Biochemist: The target is the bacterial protein MmcQ: MDKTALFTWLDQRFSTKPEYLFKKHPEYAVFRHLKNKKWYALYMEVYPSVFNIDKQETWPILNVKLNPELIELLRLQPGYYPAYHMNKNYWLSIHLTAITLEELIPLIEESYYLTMEKRKK

The starting nanobody is: EVQLVESGGGLVQPGGSLRLSCAASGFPFSYYYMSWVRQAPGKGLEWIGVISTDGSTDYNPSLKSLVTISRDNSKNTLYLQMNSLRAEDTATYYCARLIAVKGVLIYIPFGIWGQGTTVTVSS

The two are predicted to dock like this:
Amino acid sequence: MDKTALFTWLDQRFSTKPEYLFKKHPEYAVFRHLKNKKWYALYMEVYPSVFNIDKQETWPILNVKLNPELIELLRLQPGYYPAYHMNKNYWLSIHLTAITLEELIPLIEESYYLTMEKRKK
Amino acid sequence: EVQLVESGGGLVQPGGSLRLSCAASGFPFSYYYMSWVRQAPGKGLEWIGVISTDGSTDYNPSLKSLVTISRDNSKNTLYLQMNSLRAEDTATYYCARLIAVKGVLIYIPFGIWGQGTTVTVSS
């Protein structure tokens, strides 16, 4: 899924616009809930060397928050890496060009769910 | 607001048939694998089968001849058709959603279970 398609989908599904909060990385985009302002996704463009992979081009990465048990299972698979810049126990880095739309969407949905305000005590 | 609501249970005679429904809301249903499981009184959970995003199915071998799982993505609904019912098929039936990652099925049951629908097979 390319960047434009992803951002359009997030806007249509969750009514969230990208927020560009990083002066040194103007391409990094934060997606947060409208009500509680918690982040549910972070888009980055990073060199894969941050994952100990020797490649000369940047990768489009989406960080999402997931249950720790799900993170343990996913990071055994190609395209999933320990989170860059975020708590690796609760966040996962996803290489967007290595993952299909059908694989990505449920993971974004889970991240959105886990970061939303819960009404029950 | 993610919900799965099972319905269609009730009392049925041995040898009878029944169709259960699972209405899904609050998430993009067509992107998830879906599954049926059941729990007989006093017993653990028993897997019935799974249906993929494109409609391909895989079943518990001991139940394969008795059940058919289908889905209607336009109605966000999962179905379980059960035939030739026996007293041992008395149970509460639940639907569940899963994701498939590189061919590995992973339940996302972390907080998504309905109350189920109860089927009683009795003379």

Structural biologist: All structures and outcomes here are computed predictions about the interface, not measurements.

Biochemist: Numbering sequentially along each chain, the first mutant changes the binder's Gly26 to His and Phe27 to Trp, in CDR1. What happens?

Structural biologist: The Gly26 backbone hydrogen-bonds to target Arg13, which Phe27 only grazes. Predicted binding is reduced. The mutant cannot be placed reliably, and neither change can be singled out.

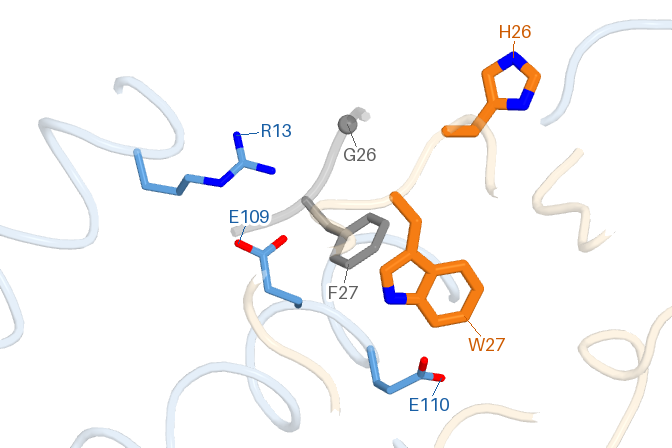
Gly26 to His and Phe27 to Trp near target Arg13, Glu109 and Glu110, with old side chains gray, new ones orange and target residues blue. The close-ups each come from a single predicted structure, whose polar contacts are dashed; the text counts only contacts that most of the models share.

Biochemist: What about Phe27 to Tyr, with Ile99 to Val in CDR3?

Structural biologist: Phe27 skims target Arg13, while Ile99 rests on target Pro106. This pair reduces predicted binding and leaves the pose uncertain. Shortening Ile99 might loosen its packing, but either change could be responsible.

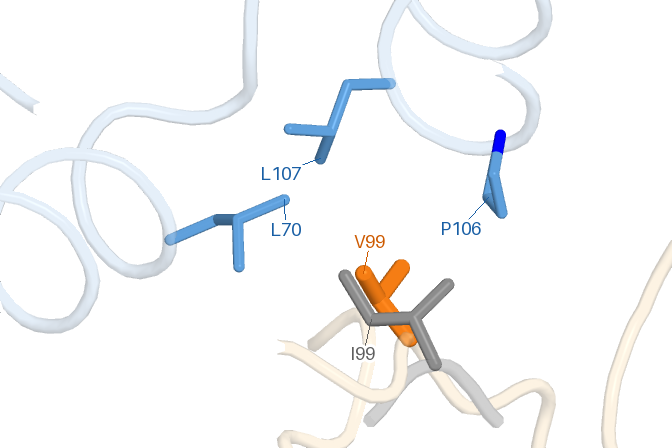
Ile99 to Val, with target Leu70, Pro106 and Leu107.

Biochemist: And Phe27 to Glu, with Ile106 to Val in CDR3?

Structural biologist: Phe27 lies near target Arg13, and Ile106 sits against target Leu70 and Leu73. Predicted binding is reduced, with no dependable model of the complex. Both changes remove hydrophobic surface, which may be the cost.

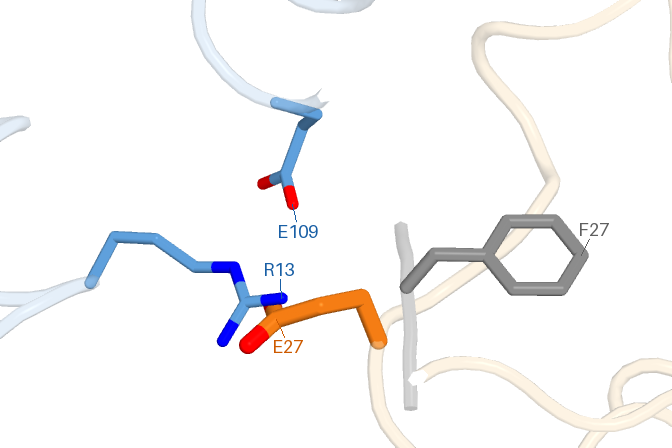
Phe27 to Glu, overlaid on the parent's pose, near target Arg13 and Glu109.

Biochemist: What does Val104 to Leu do in CDR3?

Structural biologist: Valine hardly reaches target Gln77. With leucine, predicted binding is improved. It packs against Gln77, probably because the longer side chain spans the gap. This mutant becomes the parent sequence for further changes.

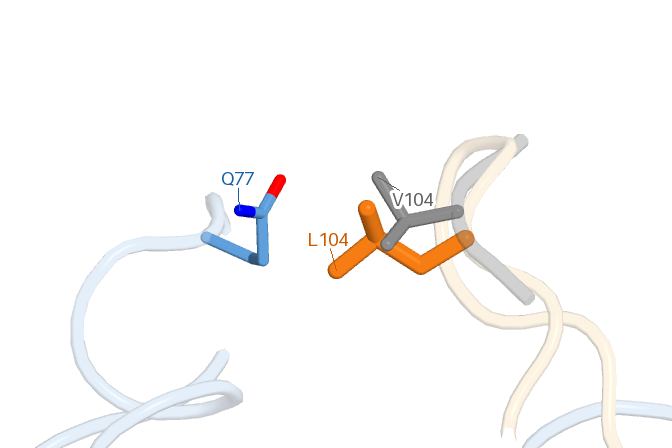
Val104 to Leu beside target Gln77.

Biochemist: How about Ala100 to Asn and Pro109 to Thr, both in CDR3?

Structural biologist: Ala100 brushes target Glu103, and Pro109 brushes target Glu110. Together the changes improve predicted binding, and both join the parent sequence. Asn100 still scarcely meets Glu103 and Thr109 has no lasting contact, so the contacts don't explain the gain.

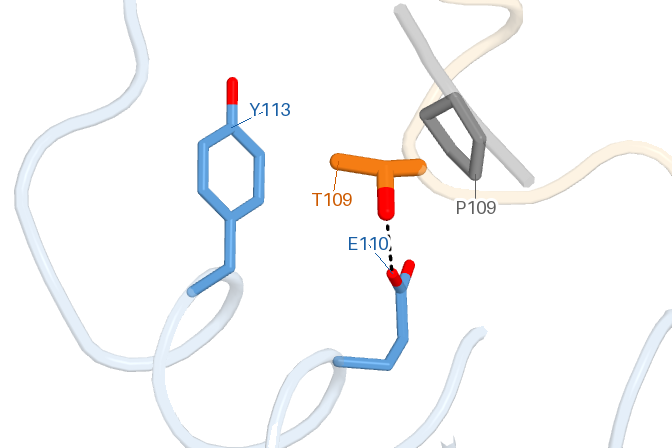
Pro109 to Thr, with target Glu110 and Tyr113.

Biochemist: Suppose we change Phe27 to Leu alone?

Structural biologist: The ring has only a glancing contact with target Arg13. Predicted binding is reduced. Leucine touches Arg13 just as lightly, and binder Ile106 picks up target Leu73, so the cause is unclear.

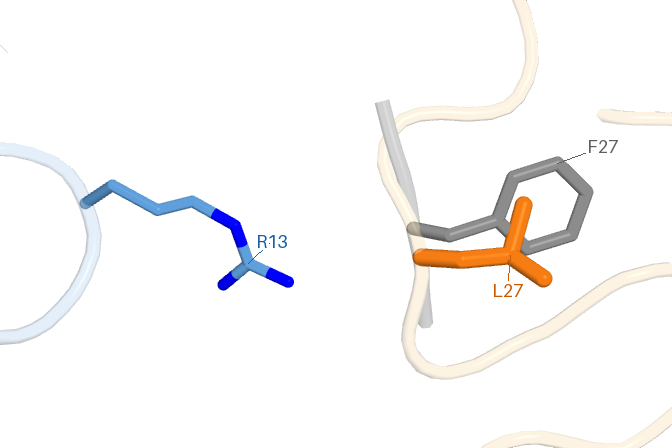
Phe27 to Leu beside target Arg13.

Biochemist: What about Tyr31 to His, in CDR1?

Structural biologist: Tyr31 lies against target Leu101 and Ile105. Predicted binding is greatly reduced, and no reliable pose emerges. A smaller, more polar ring probably suits that hydrophobic patch poorly.

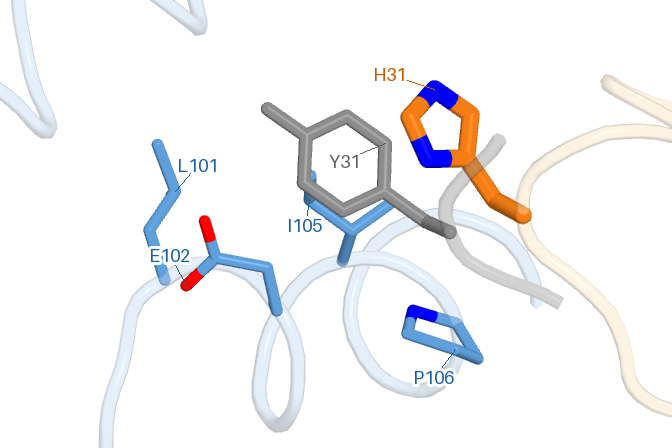
Tyr31 to His, with target Leu101, Glu102, Ile105 and Pro106.

Biochemist: And Tyr31 to Phe?

Structural biologist: That takes the hydroxyl off the ring covering target Leu101 and Ile105. It reduces predicted binding. Phenylalanine keeps both contacts, so the hydroxyl seems to contribute, though the contacts don't show how.

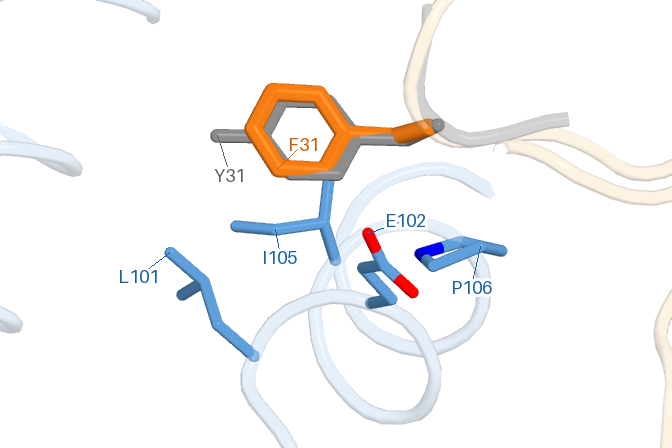
Tyr31 to Phe, with target Leu101, Glu102, Ile105 and Pro106.

Biochemist: What happens with Lys102 to His, in CDR3?

Structural biologist: Lys102 holds target Glu103 through a salt bridge, packing and a backbone hydrogen bond, and also bonds to the backbone of target Ala98. Predicted binding is essentially unchanged. Histidine instead leans on target Gln77 and Pro78 and hydrogen-bonds to the Pro78 backbone. That may offset the loss of lysine's contacts and of others made by binder Gly26, Tyr31 and Thr53. The parent sequence keeps lysine.

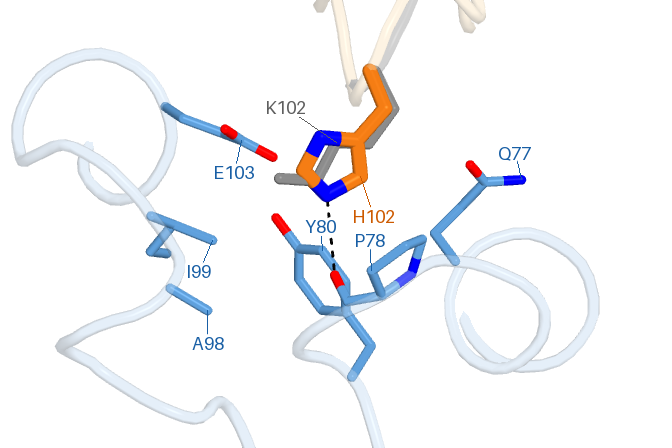
Lys102 to His, with target Gln77, Pro78, Ala98 and Glu103.

Biochemist: How does Tyr31 to Trp fare?

Structural biologist: The parent's tyrosine packs against target Leu101 and Ile105. Here predicted binding is sharply reduced. The mutant has no convincing placement, perhaps because the double ring is too bulky.

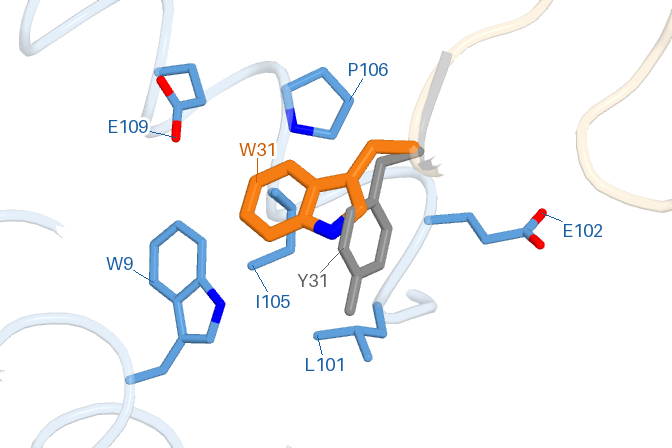
Tyr31 to Trp, overlaid on the parent's pose, near target Leu101, Ile105 and Pro106.

Biochemist: And Pro28 to Ser, in CDR1?

Structural biologist: Proline rests against target Glu109. Predicted binding is greatly improved. Ser28 hydrogen-bonds to Glu109 through both backbone and side chain, the likely reason, since proline has neither an amide hydrogen nor a hydroxyl to offer. Binder Tyr32 now bonds to Glu109 too, and binder Val101 meets target Glu103, although Lys102 loses its backbone bond there. Ser28 enters the parent sequence.

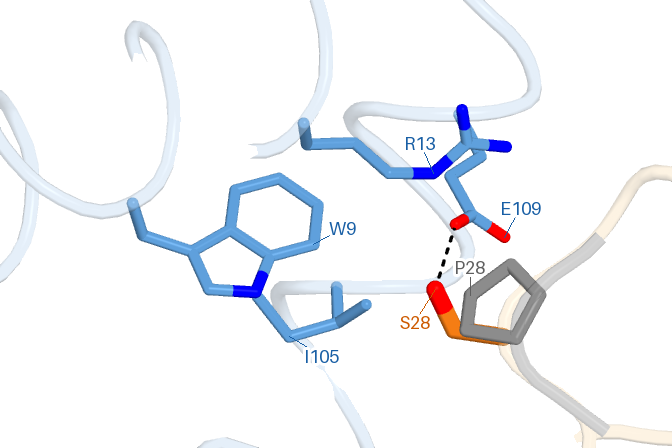
Pro28 to Ser, with target Trp9, Arg13, Ile105 and Glu109.

Biochemist: With Ser28 present, what does Phe27 to Leu do?

Structural biologist: Phe27 now grazes target Arg13 and Glu109. Predicted binding is about unchanged. Leucine stays peripheral, while binder Gly26, Ser28 and Arg97 gain polar contacts with target Tyr113, Arg13 and Glu110, respectively, and binder Ile106 leaves target Leu70. The cost of this change apparently depends on its neighbor. Phe27 stays.

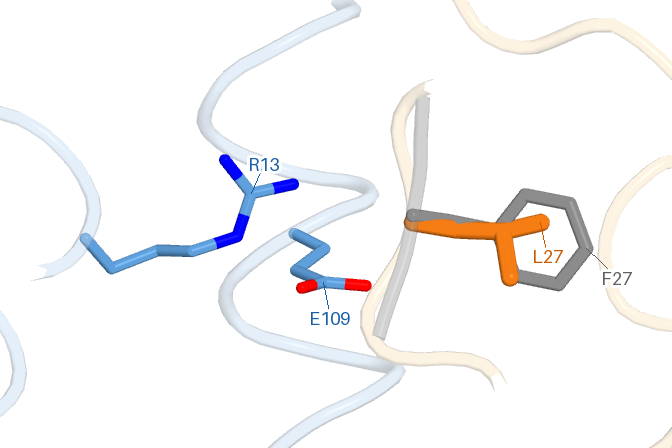
Phe27 to Leu, with target Arg13 and Glu109.

Biochemist: What about Ser28 to Arg?

Structural biologist: Serine is hydrogen-bonded to target Glu109. The change greatly reduces predicted binding and leaves no trustworthy pose. Although its charge complements glutamate, arginine may be too long, or be repelled by target Arg13.

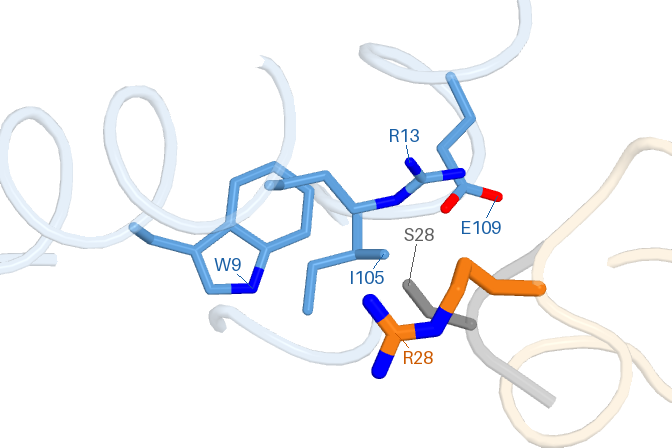
Ser28 to Arg, with target Trp9, Arg13, Ile105 and Glu109.

Biochemist: And Val101 to Glu, in CDR3?

Structural biologist: Valine nestles among target Leu74, Gln77, Tyr80 and Glu103. Predicted binding is strongly reduced, and the complex is poorly defined. Burying a negative charge beside Glu103 is probably costly.

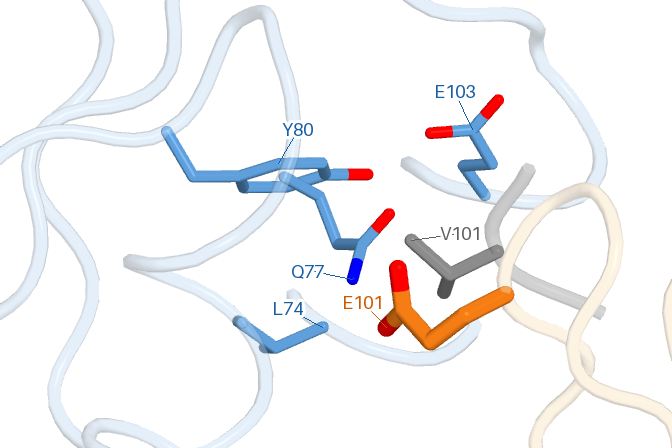
Val101 to Glu, overlaid on the parent's pose, among target Leu74, Gln77, Tyr80 and Glu103.

Biochemist: What if Gly26 to Asp accompanies Tyr31 to His?

Structural biologist: Gly26 bonds through its backbone to target Arg13, and Tyr31 now covers target Leu101, Glu102, Ile105 and Pro106. There is a large reduction in predicted binding. Asp26 merely skims Arg13, His31 retains only Ile105, and binder Val101 and Lys102 lose some packing. His31 was damaging alone in an earlier parent, so it may account for much of this.

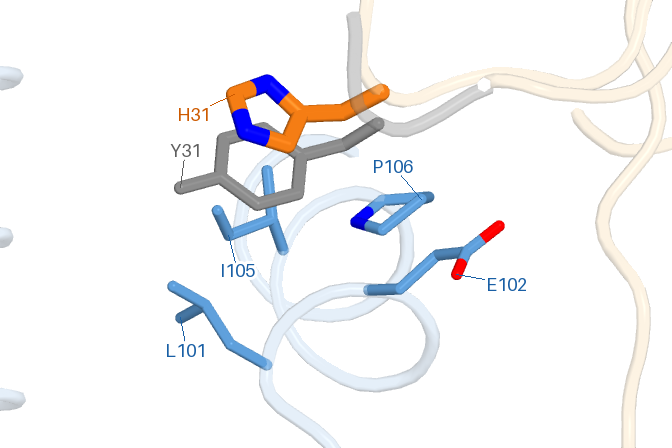
Tyr31 to His, with target Leu101, Glu102, Ile105 and Pro106.

Biochemist: How about Tyr32 to Arg in CDR1, with Ile108 to Val in CDR3?

Structural biologist: Tyr32 sits on target Pro106 and bonds to target Glu109, while Ile108 touches target Glu110. Predicted binding is much reduced. Both positions keep their packing, and binder Arg32 and Arg97 form salt bridges to Glu110, but the Glu109 bond disappears and binder Tyr31 leaves Pro106. The new charge pairs apparently don't compensate, though the two changes can't be separated.

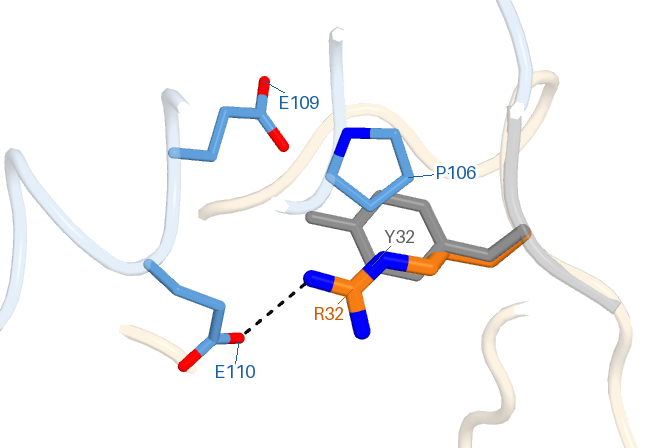
Tyr32 to Arg, with target Pro106, Glu109 and Glu110.

Biochemist: And changing Asn100 back to Ala?

Structural biologist: Asn100 only brushes target Glu103. Predicted binding is greatly reduced. Alanine brushes it too, but binder Val101 and Lys102 lose their packing against target Glu103 and Pro78, respectively, while binder Tyr32 gains some against target Glu109. Asparagine may therefore help indirectly, by shaping CDR3.

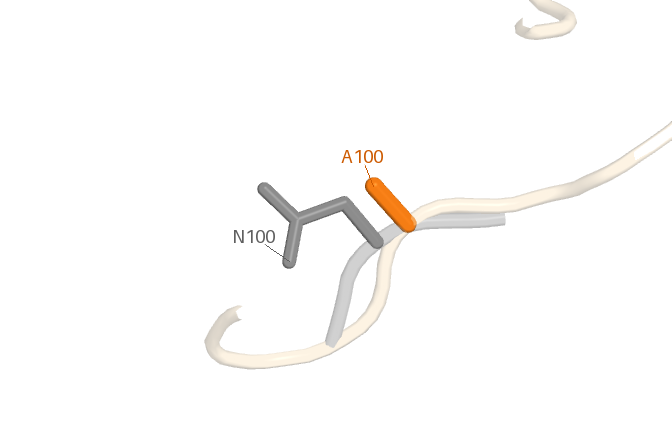
Asn100 to Ala, with no target residue close enough to draw.

Biochemist: Which sequence ranks highest overall?

Structural biologist: The one combining Pro28 to Ser, Ala100 to Asn, Val104 to Leu and Pro109 to Thr. Its predicted binding is greatly improved over the start, with moderate confidence in the modelled interface.

Its sequence is: EVQLVESGGGLVQPGGSLRLSCAASGFSFSYYYMSWVRQAPGKGLEWIGVISTDGSTDYNPSLKSLVTISRDNSKNTLYLQMNSLRAEDTATYYCARLINVKGLLIYITFGIWGQGTTVTVSS

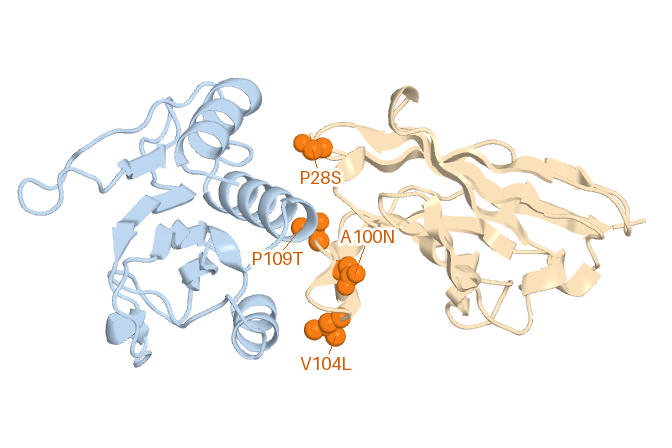
The final complex, with the target pale blue, the binder pale orange and side chains that differ from the start as orange spheres.

Biochemist: So what does this target want from a binder?

Structural biologist: In CDR1, the predictions favor a small hydrogen-bond donor at position 28 and tyrosine at 32, both engaging target Glu109, plus tyrosine at 31 over the helix around target Ile105.

In CDR3, they favor hydrophobic side chains: Ile99 against target Pro106 and Leu107, Val101 against target Leu74 and Tyr80, Leu104 toward target Gln77, and Ile106 against target Leu70, though neither isoleucine is changed alone. They also prefer asparagine to alanine at 100, despite its scant contact. Binder Lys102 pairs with target Glu103, but histidine does about as well.

They argue against proline or arginine at binder position 28, other aromatic rings at 31, and a negative charge at 101. No mutant that alters Phe27 improves predicted binding.